# Tuning a minibinder against a DUF3102 domain-containing protein

The target is a DUF3102 domain-containing protein from Stieleria neptunia.

Target sequence: MTDQPSLSTIDYGYTAVSDSPIKTTAITSAGTTIPRVAGHDPLGELAERIHKANQRFGKAFADWISVVGEQLKQARISLARKGSGNFERWCSDEIGWSPQYVRKLISAHETIERIRRTETIVSVLPSSESQCRELAKAPEELRVKAWQAAVAMAQETGKPPSANSVKQAVRNVSGPPRGERSMDRYIDVYRCG

Starting binder: SVPELLRRLFAVQDILEEKEDQGFFEPDAEGITLSDYEQTVKLVNELERLVDEFEEVMRKFFQ

Predicted complex (target, then binder):
């Protein structure tokens, strides 16, 4: 049996000459699947660790971006007054980030501050740039509502909002994300109207 | 540095978020290999380590 390298043994893999193991359908025969143990959900445990880590990060990031994001925003305003391109050069030369990335940070800052100002009962802030990106797909006036919906859904499960929950919440409050382009634009105007 | 720390943290978040969007963590996910699982554990460990590091930087920043 263990000489199973001859078995190599995919068609048996870890499983199945007799009846029960062979019944596994082997489209995953390129590798051993993770074991299943009653009452044990290793994939769910990983998801929970991810969500907790993102929640911790979101608190720390919100504090950092409250200071640094405001500084970046003020620098953008100041350098733009001096002429076109000054902010972009400053990002590249002084900060070492692309202007596009710095704009994403400023957008995240503005989203987080809007949530703080608008809502007294939301105790959870966005915890990843991806959550902020998904929120940004909603019209600005609906972003807080989308975040509130994501938090409410997560509270029902006792888990922090996932990026997928945010994506779903954005869809629920504003409809499908803007795809691209002419037909979607027409529909979006009518829908938002 | 904080910019590099954030770059790495966001990159790991994006990868894990894409896996979540694909249903990787669902109880009924099909065909999750031990190799995929182990790789994902490494990414989660890295995420947690990067968050620990960021929290420490922020703790010092706000002292």
């Amino acid at each position: 049996m263990t000489d199973q390298p001859s078995l190599s043994t995919i068609d048996y893999g870890y499983t199945a000459v007799s009846d029960s193991p062979i019944k596994t359908t082997a489209i995953t025969s390129a590798g051993t699947t993770i074991p299943r143990v009653a009452g044990h959900d290793p994939l769910g445990e990983l998801a929970e660790r991810i969500h907790k880590a993102n929640q911790r990060f979101g608190k720390a990031f919100a504090d950092w971006i409250s200071v640094v994001g405001e500084q970046l925003k003020q620098a953008r305003i100041s350098l733009a007054r001096k002429g076109s391109g000054n902010f972009e050069r400053w990002c590249s030369d002084e900060i070492g980030w692309s202007p596009q990335y710095v704009r994403k940070l400023i957008s995240a800052h503005e989203t987080i501050e809007r949530i703080r100002r608008t809502e007294t009962i939301v105790s959870v802030l966005p915890s990843s740039e991806s959550q902020c990106r998904e929120l940004a797909k909603a019209p600005e006036e609906l972003r807080v509502k989308a975040w509130q919906a994501a938090v409410a859904m997560a509270q029902e499960t006792g888990k922090p909002p996932s990026a997928n929950s945010v994506k779903q919440a954005v869809r629920n409050v504003s409809g499908p994300p803007r795809g691209e382009r002419s037909m979607d634009r027409y529909i979006d105007v009518y829908r938002c109207g | 540095s904080v910019p590099e720390l954030l770059r790495r943290l966001f990159a790991v978040q994006d990868i894990l978020e894409e896996k979540e969007d694909q249903g990787f963590f669902e109880p009924d996910a099909e065909g999750i290999t031990l190799s995929d699982y182990e790789q994902t554990v490494k990414l989660v460990n890295e995420l947690e380590r990067l968050v620990d590091e960021f929290e420490e930087v922020m703790r010092k920043f706000f002292q």

All structures and binding outcomes here come from prediction rather than measurement.

## 1. V44I, D52S and E55N

The starting binder is our first template, the best design so far. Its V44 rests against target L46, R49 and I50, while its D52 and E55 form salt bridges with target R56. The bottom line on these swaps: predicted binding is about the same, so the template stays.

Binder I44 keeps the same neighbors, S52 hydrogen-bonds to target R56, and N55 only grazes the surface. The salt bridges to R56 seem dispensable in this combination.

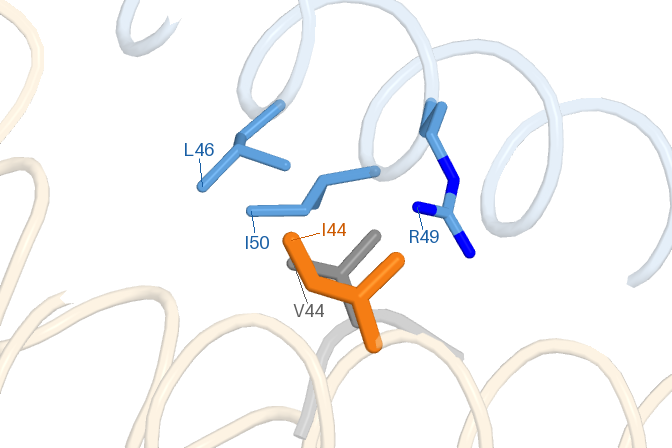
V44I beside target L46, R49 and I50, with the old side chain gray, the new one orange and target residues blue. The close-ups each come from a single predicted structure, whose polar contacts are dashed; only those that persist from model to model count as bonds in the text.

## 2. R7E and L9I

In the binder's first helix, R7 has no lasting partner and L9 leans on target F57. The binder with both swaps is a stronger predicted hit and becomes the template.

Binder I9 stays on target F57, E7 brushes target Y101, and binder E17 gains a hydrogen bond to target S128. The first helix may sit better, although the second loses some packing. Neither swap can be credited alone.

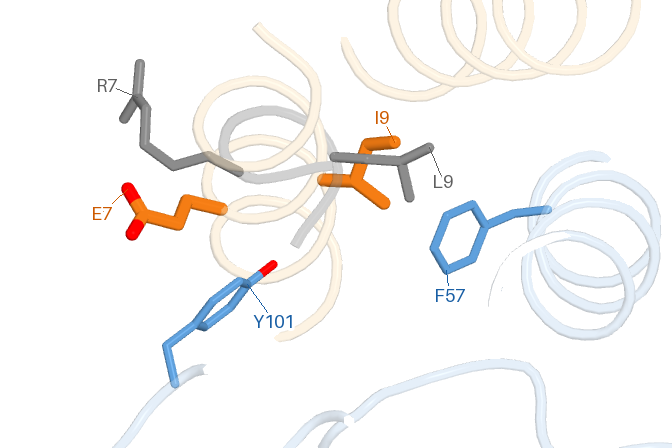
R7E and L9I with target F57 and Y101.

## 3. E7W and G31S

Binder E7 skims target Y101, and G31, in the binder's loop, skims target T33. My reading of the prediction is that these swaps leave binding essentially unchanged, and neither is kept.

Binder W7 still only brushes target Y101, and S31 finds no steady partner. Extra bulk probably adds little when it hardly meets the target.

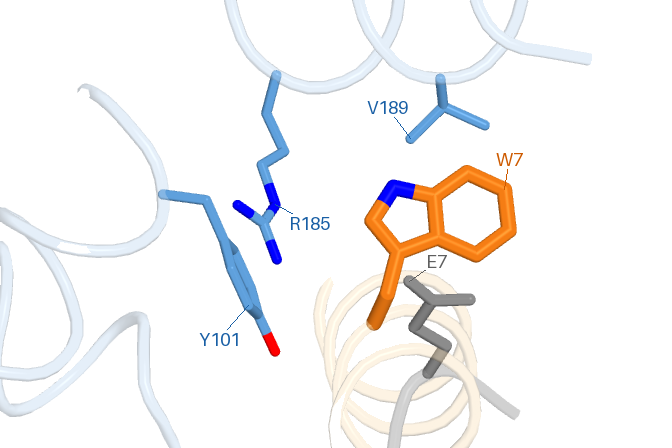
E7W with target Y101, R185 and V189.

## 4. P3A, E4A and F10W

Binder P3 lies against target W97 and Y101, E4 has no stable contact, and F10 nestles among target F57, F61 and E129. These swaps seem not to matter for predicted binding, so the template stands.

Alanine keeps proline's partners, and binder W10 additionally reaches target Y101 and L105. The site appears to have room for a larger ring without rewarding it.

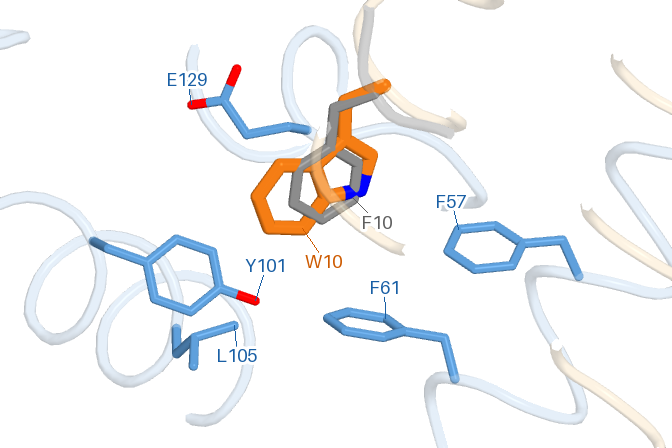
F10W among target F57, F61, Y101, L105 and E129.

## 5. E17L, P27Y and V51Y

Binder E17 hydrogen-bonds to target S128 and S130, P27 makes a backbone hydrogen bond to target R36, and V51 touches target R56 and F57. When the swaps are modeled, the complex is destabilized, and they are dropped.

The backbone bond survives, and binder Y51 meets target A53 and F57 and bonds to target N54. However, leucine cannot bond to the serines, and binder Q13 loses its hold on target N54, S127 and S128. Disrupting this polar patch may be the cost.

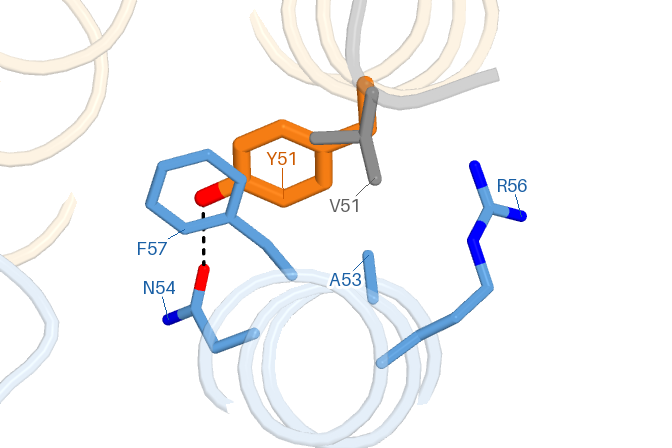
V51Y with target A53, N54, R56 and F57.

## 6. L6F and L16W

Binder L6 sits against the target's aromatic cluster of F57, F61 and W64, and binder L16 against target I50. Basically, these swaps push predicted binding downward, so both leucines stay.

The larger rings add contacts with target Y101 and A47, but binder F10 loses target F61, and binder Q13 and E17 lose hydrogen bonds to target S127 and S128. The bulk may nudge neighboring residues out of place.

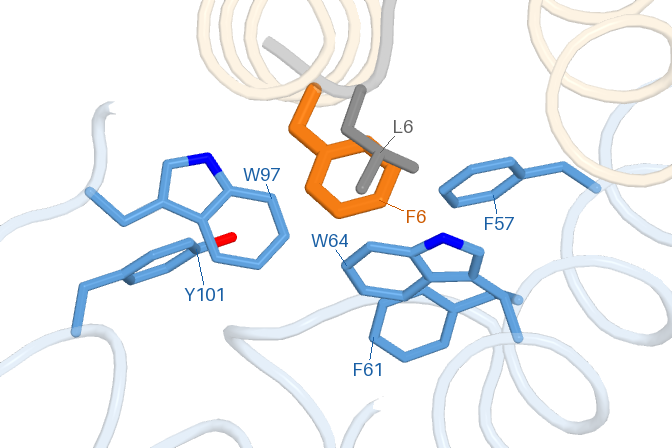
L6F with target F57, F61, W64, W97 and Y101.

## 7. E17L, L34Y and F61M

Binder E17 bonds to target S128 and S130, L34 pairs backbone to backbone with target T32, and the binder's own F61 touches target V67. The bottom line: computed binding hardly moves, and the template is retained.

Binder Y34 keeps the backbone bond and spreads over target T32 through P35, while M61 meets target W64. Binder L17 has no steady partner, and binder E26 loses its salt bridge to target K159. New packing may offset lost polar contacts.

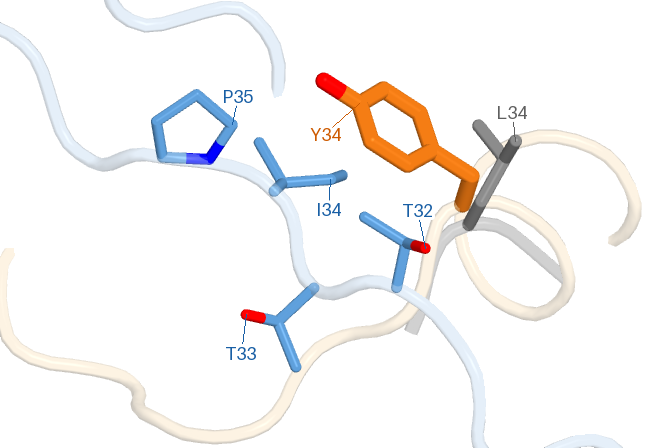
L34Y along target T32, T33, I34 and P35.

## 8. Q13K and E20N

Binder Q13 hydrogen-bonds to target N54 and the S127 backbone and touches S128; binder E20 grazes target S162. The binder with these swaps is a weaker predicted hit than the template and is set aside.

Binder K13 keeps the bond to target N54 and meets F57 but leaves S127 and S128. Binder N20 has no steady contact, and E17 also loses target S128. Glutamine's amide, which both donates and accepts hydrogen bonds, may suit this spot better than lysine.

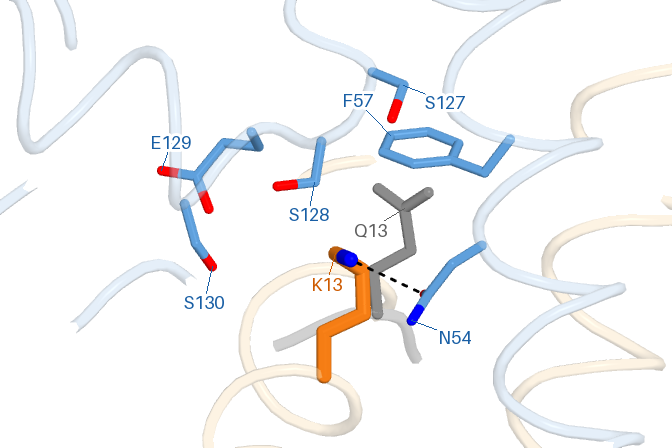
Q13K with target N54, F57 and S127 through S130.

## 9. D14K, E48N and F62M

Binder D14 lightly touches target S130 and R133, E48 forms a salt bridge with target R49, and F62 covers target D63 and V67. Going by the prediction, my guess is that these swaps weaken binding; none is kept.

Binder N48 bonds to target R56 instead, K14 and M62 lack steady contacts, and binder E17 loses target S130. The missing bridge, the lost ring or a positive charge near target R133 could each contribute.

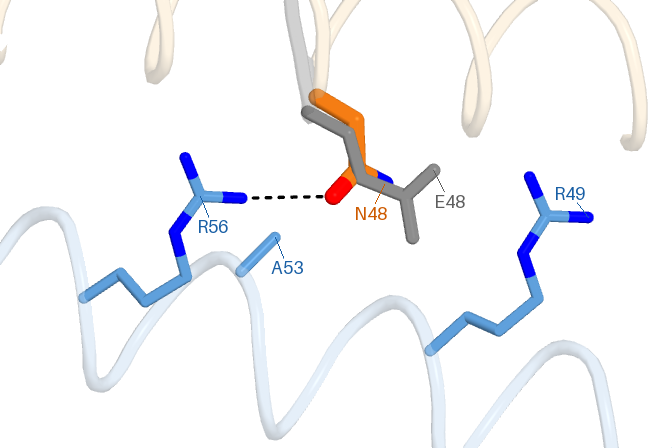
E48N with target R49, A53 and R56.

## 10. D14N, P27E and F62L

Binder D14 again starts near target S130 and R133, P27 bonded to target R36, and F62 on target D63 and V67. These swaps seem to hurt predicted binding and are discarded.

Binder N14 and E27 preserve the old contacts, but L62 only brushes target V67. As in design 9, both the acid at 14 and the ring at 62 are gone, so either might matter.

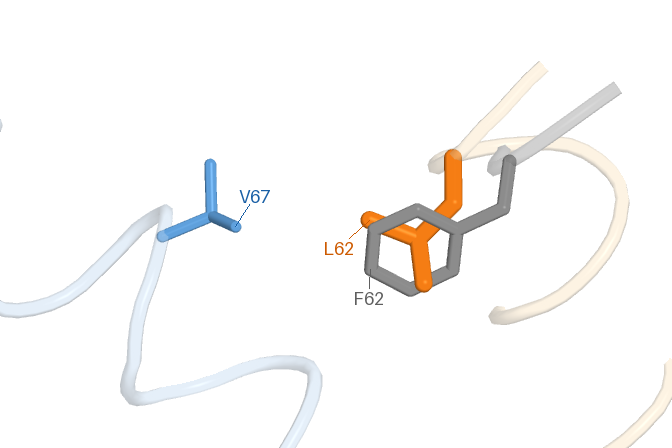
F62L near target V67, with the old binder overlaid on the new pose.

## 11. L6I and M58I

Binder L6 contacts target F57, F61 and W64, and binder M58 meets that same tryptophan from the second helix. Modeling the swaps gives a less stable complex, so the template holds.

Binder I6 trades target F57 for Y101, while I58 stays on target W64. Isoleucine branches close to the backbone, which may fit one or both of these helical sites less well.

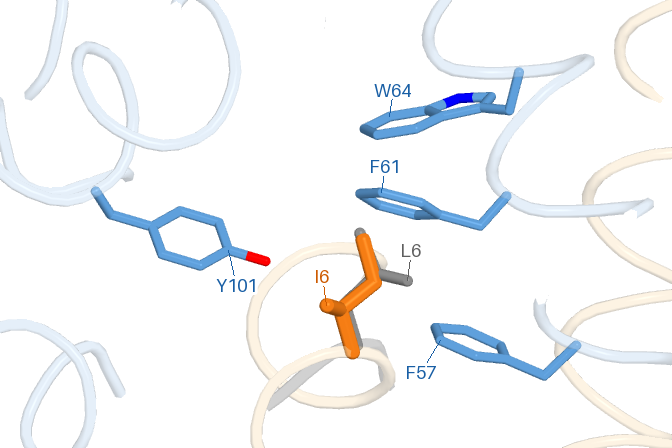
L6I with target F57, F61, W64 and Y101.

## 12. F54N

Binder F54, in the second helix, presses against target F57, A60, F61 and W64. Basically, the swap pushes computed binding down and is not kept.

The asparagine retains only target F57, the binder shifts position, and its L6 and Q13 lose contacts. This lone swap suggests that a large ring here helps seat the whole binder.

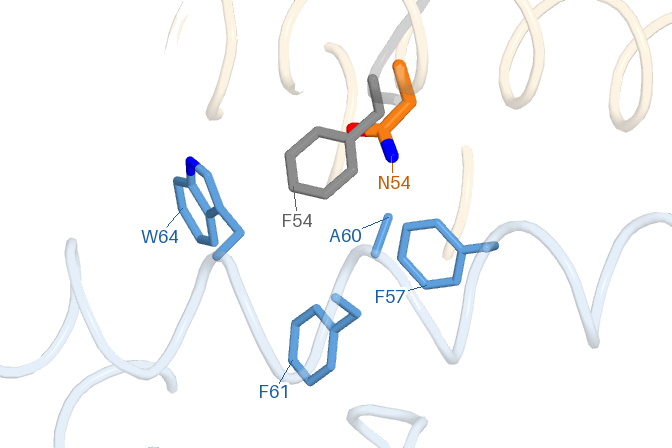
F54N with target F57, A60, F61 and W64.

## 13. E7R and F10W

Binder E7 grazes target Y101, and F10 lies among target F57, F61 and E129. The bottom line: predicted binding is comparable, and the template remains.

Binder R7 has no lasting partner, W10 adds target S128, and polar contacts elsewhere rearrange. Tryptophan again looks tolerated. Restoring arginine has no evident cost, hinting that L9I mattered more in design 2, though without isolating it.

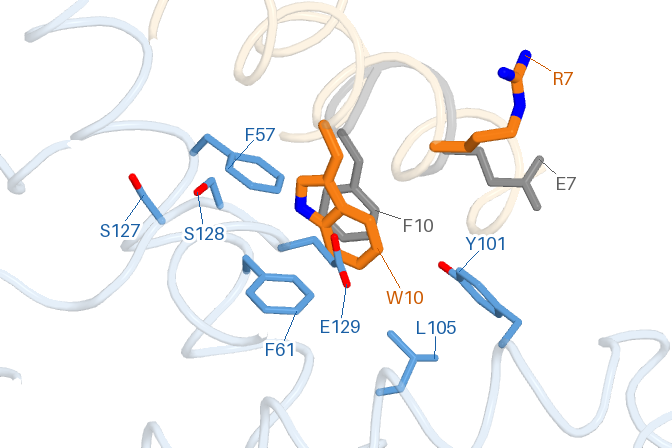
F10W and E7R with target F57, F61, Y101, L105 and S127 through E129.

## 14. F10M and L16Y

Binder F10 touches target F57, F61 and E129, and L16 touches target I50. The resulting binder is a weaker predicted hit, so neither swap carries forward.

Binder Y16 stays on target I50, but M10 contacts target Y101 and E129, leaving both phenylalanines. Lost ring packing is a plausible cause, although a bulky residue at 16 also featured in design 6.

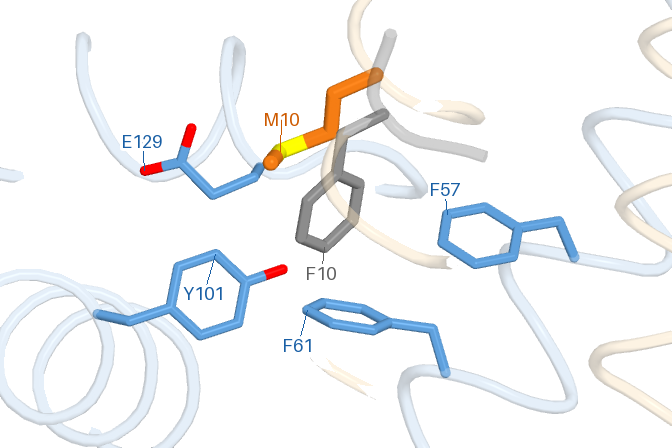
F10M with target F57, F61, Y101 and E129.

## 15. V12L, I32V and F54Y

Binder V12 has no steady contact, I32 pairs backbones with target I34 and touches I34 and L43, and F54 sits on the target's aromatic cluster and A60. My reading of the prediction is that these swaps strengthen binding, making this the template.

Binder L12 remains unengaged, V32 keeps the loop contacts, and Y54 holds target F57, A60 and F61 but not W64. Elsewhere, binder E20 bonds to target H51, Q13 settles against target N54, and F25 reaches target L43. Better overall seating may explain the gain, which cannot be assigned to one swap.

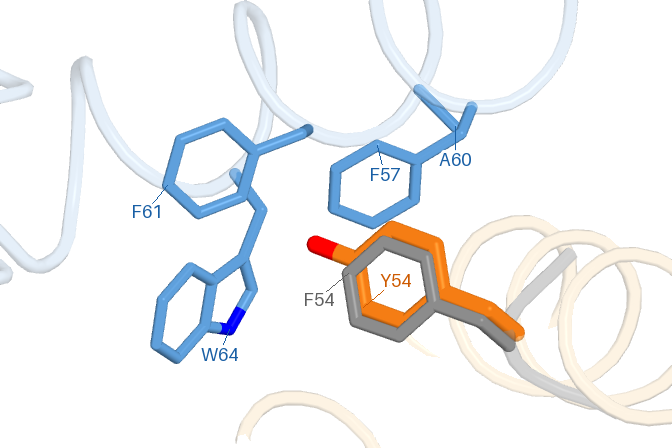
F54Y with target F57, A60, F61 and W64.

## 16. D14E, F25Y and L34M

In this template, D14 forms a salt bridge with target R133, F25 lies on target L43, L46, A47 and I50, and L34 pairs backbones with target T32. The swaps seem to hurt modeled binding and are dropped.

All those contacts persist, and binder M34 adds target I34. The contacts do not explain this result.

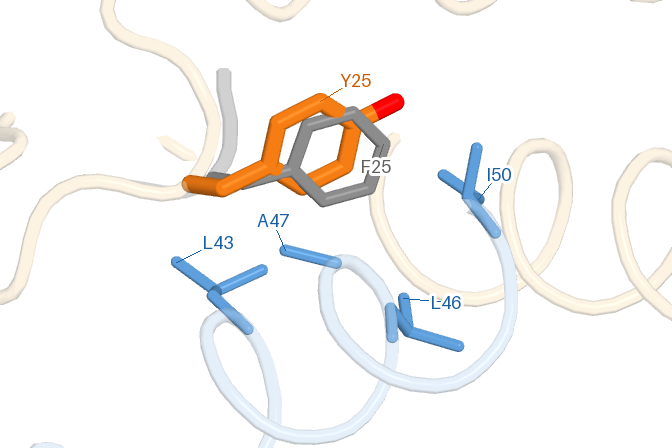
F25Y with target L43, L46, A47 and I50.

## 17. L6Q

Binder L6 now touches target F57, F61, W64 and Y101. When L6Q is modeled, the complex is stabilized, and the swap is kept.

Glutamine leaves target F57 but stays against the other rings and hydrogen-bonds to target Y101; binder F25 loses target L43. Glutamine probably suits this site because its slim chain can lie against rings while its amide finds a polar partner.

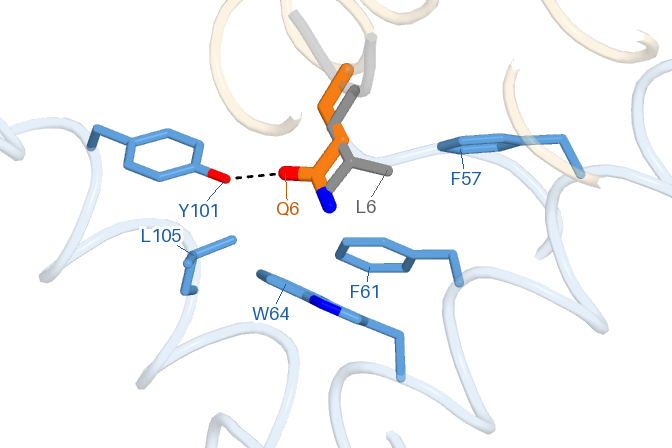
L6Q with target F57, F61, W64, Y101 and L105.

## What this target wants from a binder

Design 17 is the overall best, predicted to bind far better than the start. It carries L6Q, R7E, L9I, V12L, I32V and F54Y.

Final binder: SVPELQERIFALQDILEEKEDQGFFEPDAEGVTLSDYEQTVKLVNELERLVDEYEEVMRKFFQ

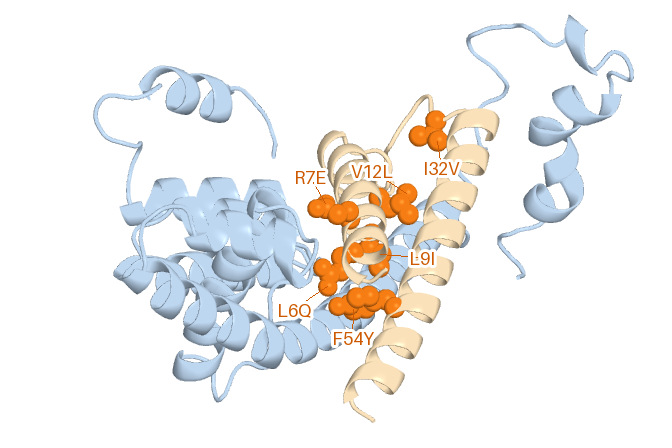
The final complex, with the target pale blue, the binder pale orange and side chains that differ from the start as orange spheres.

The predictions favor covering target F57 and F61 with rings: tyrosine or phenylalanine at binder position 54, and phenylalanine or tryptophan at 10, with isoleucine alongside at 9. At binder position 6 they favor glutamine, which can bond to target Y101. Only 6 and 54 were tested alone, so other preferences are more tentative.

Around that core, the best model lays binder L16, F25, Y37 and V44 over the target's hydrophobic strip of L43, L46 and I50, while binder positions 32 and 34 pair with the target backbone. The predictions also favor keeping binder Q13 and E17 for hydrogen bonds, D14 and E48 as acids facing target R133 and R49, and F62 as a ring on target V67.

They argue against a small polar residue at binder position 54 and, less firmly, against phenylalanine or isoleucine at 6, methionine at 10, lysine at 13 and large rings at 16. A bigger side chain that touches more of this target does not reliably improve predicted binding.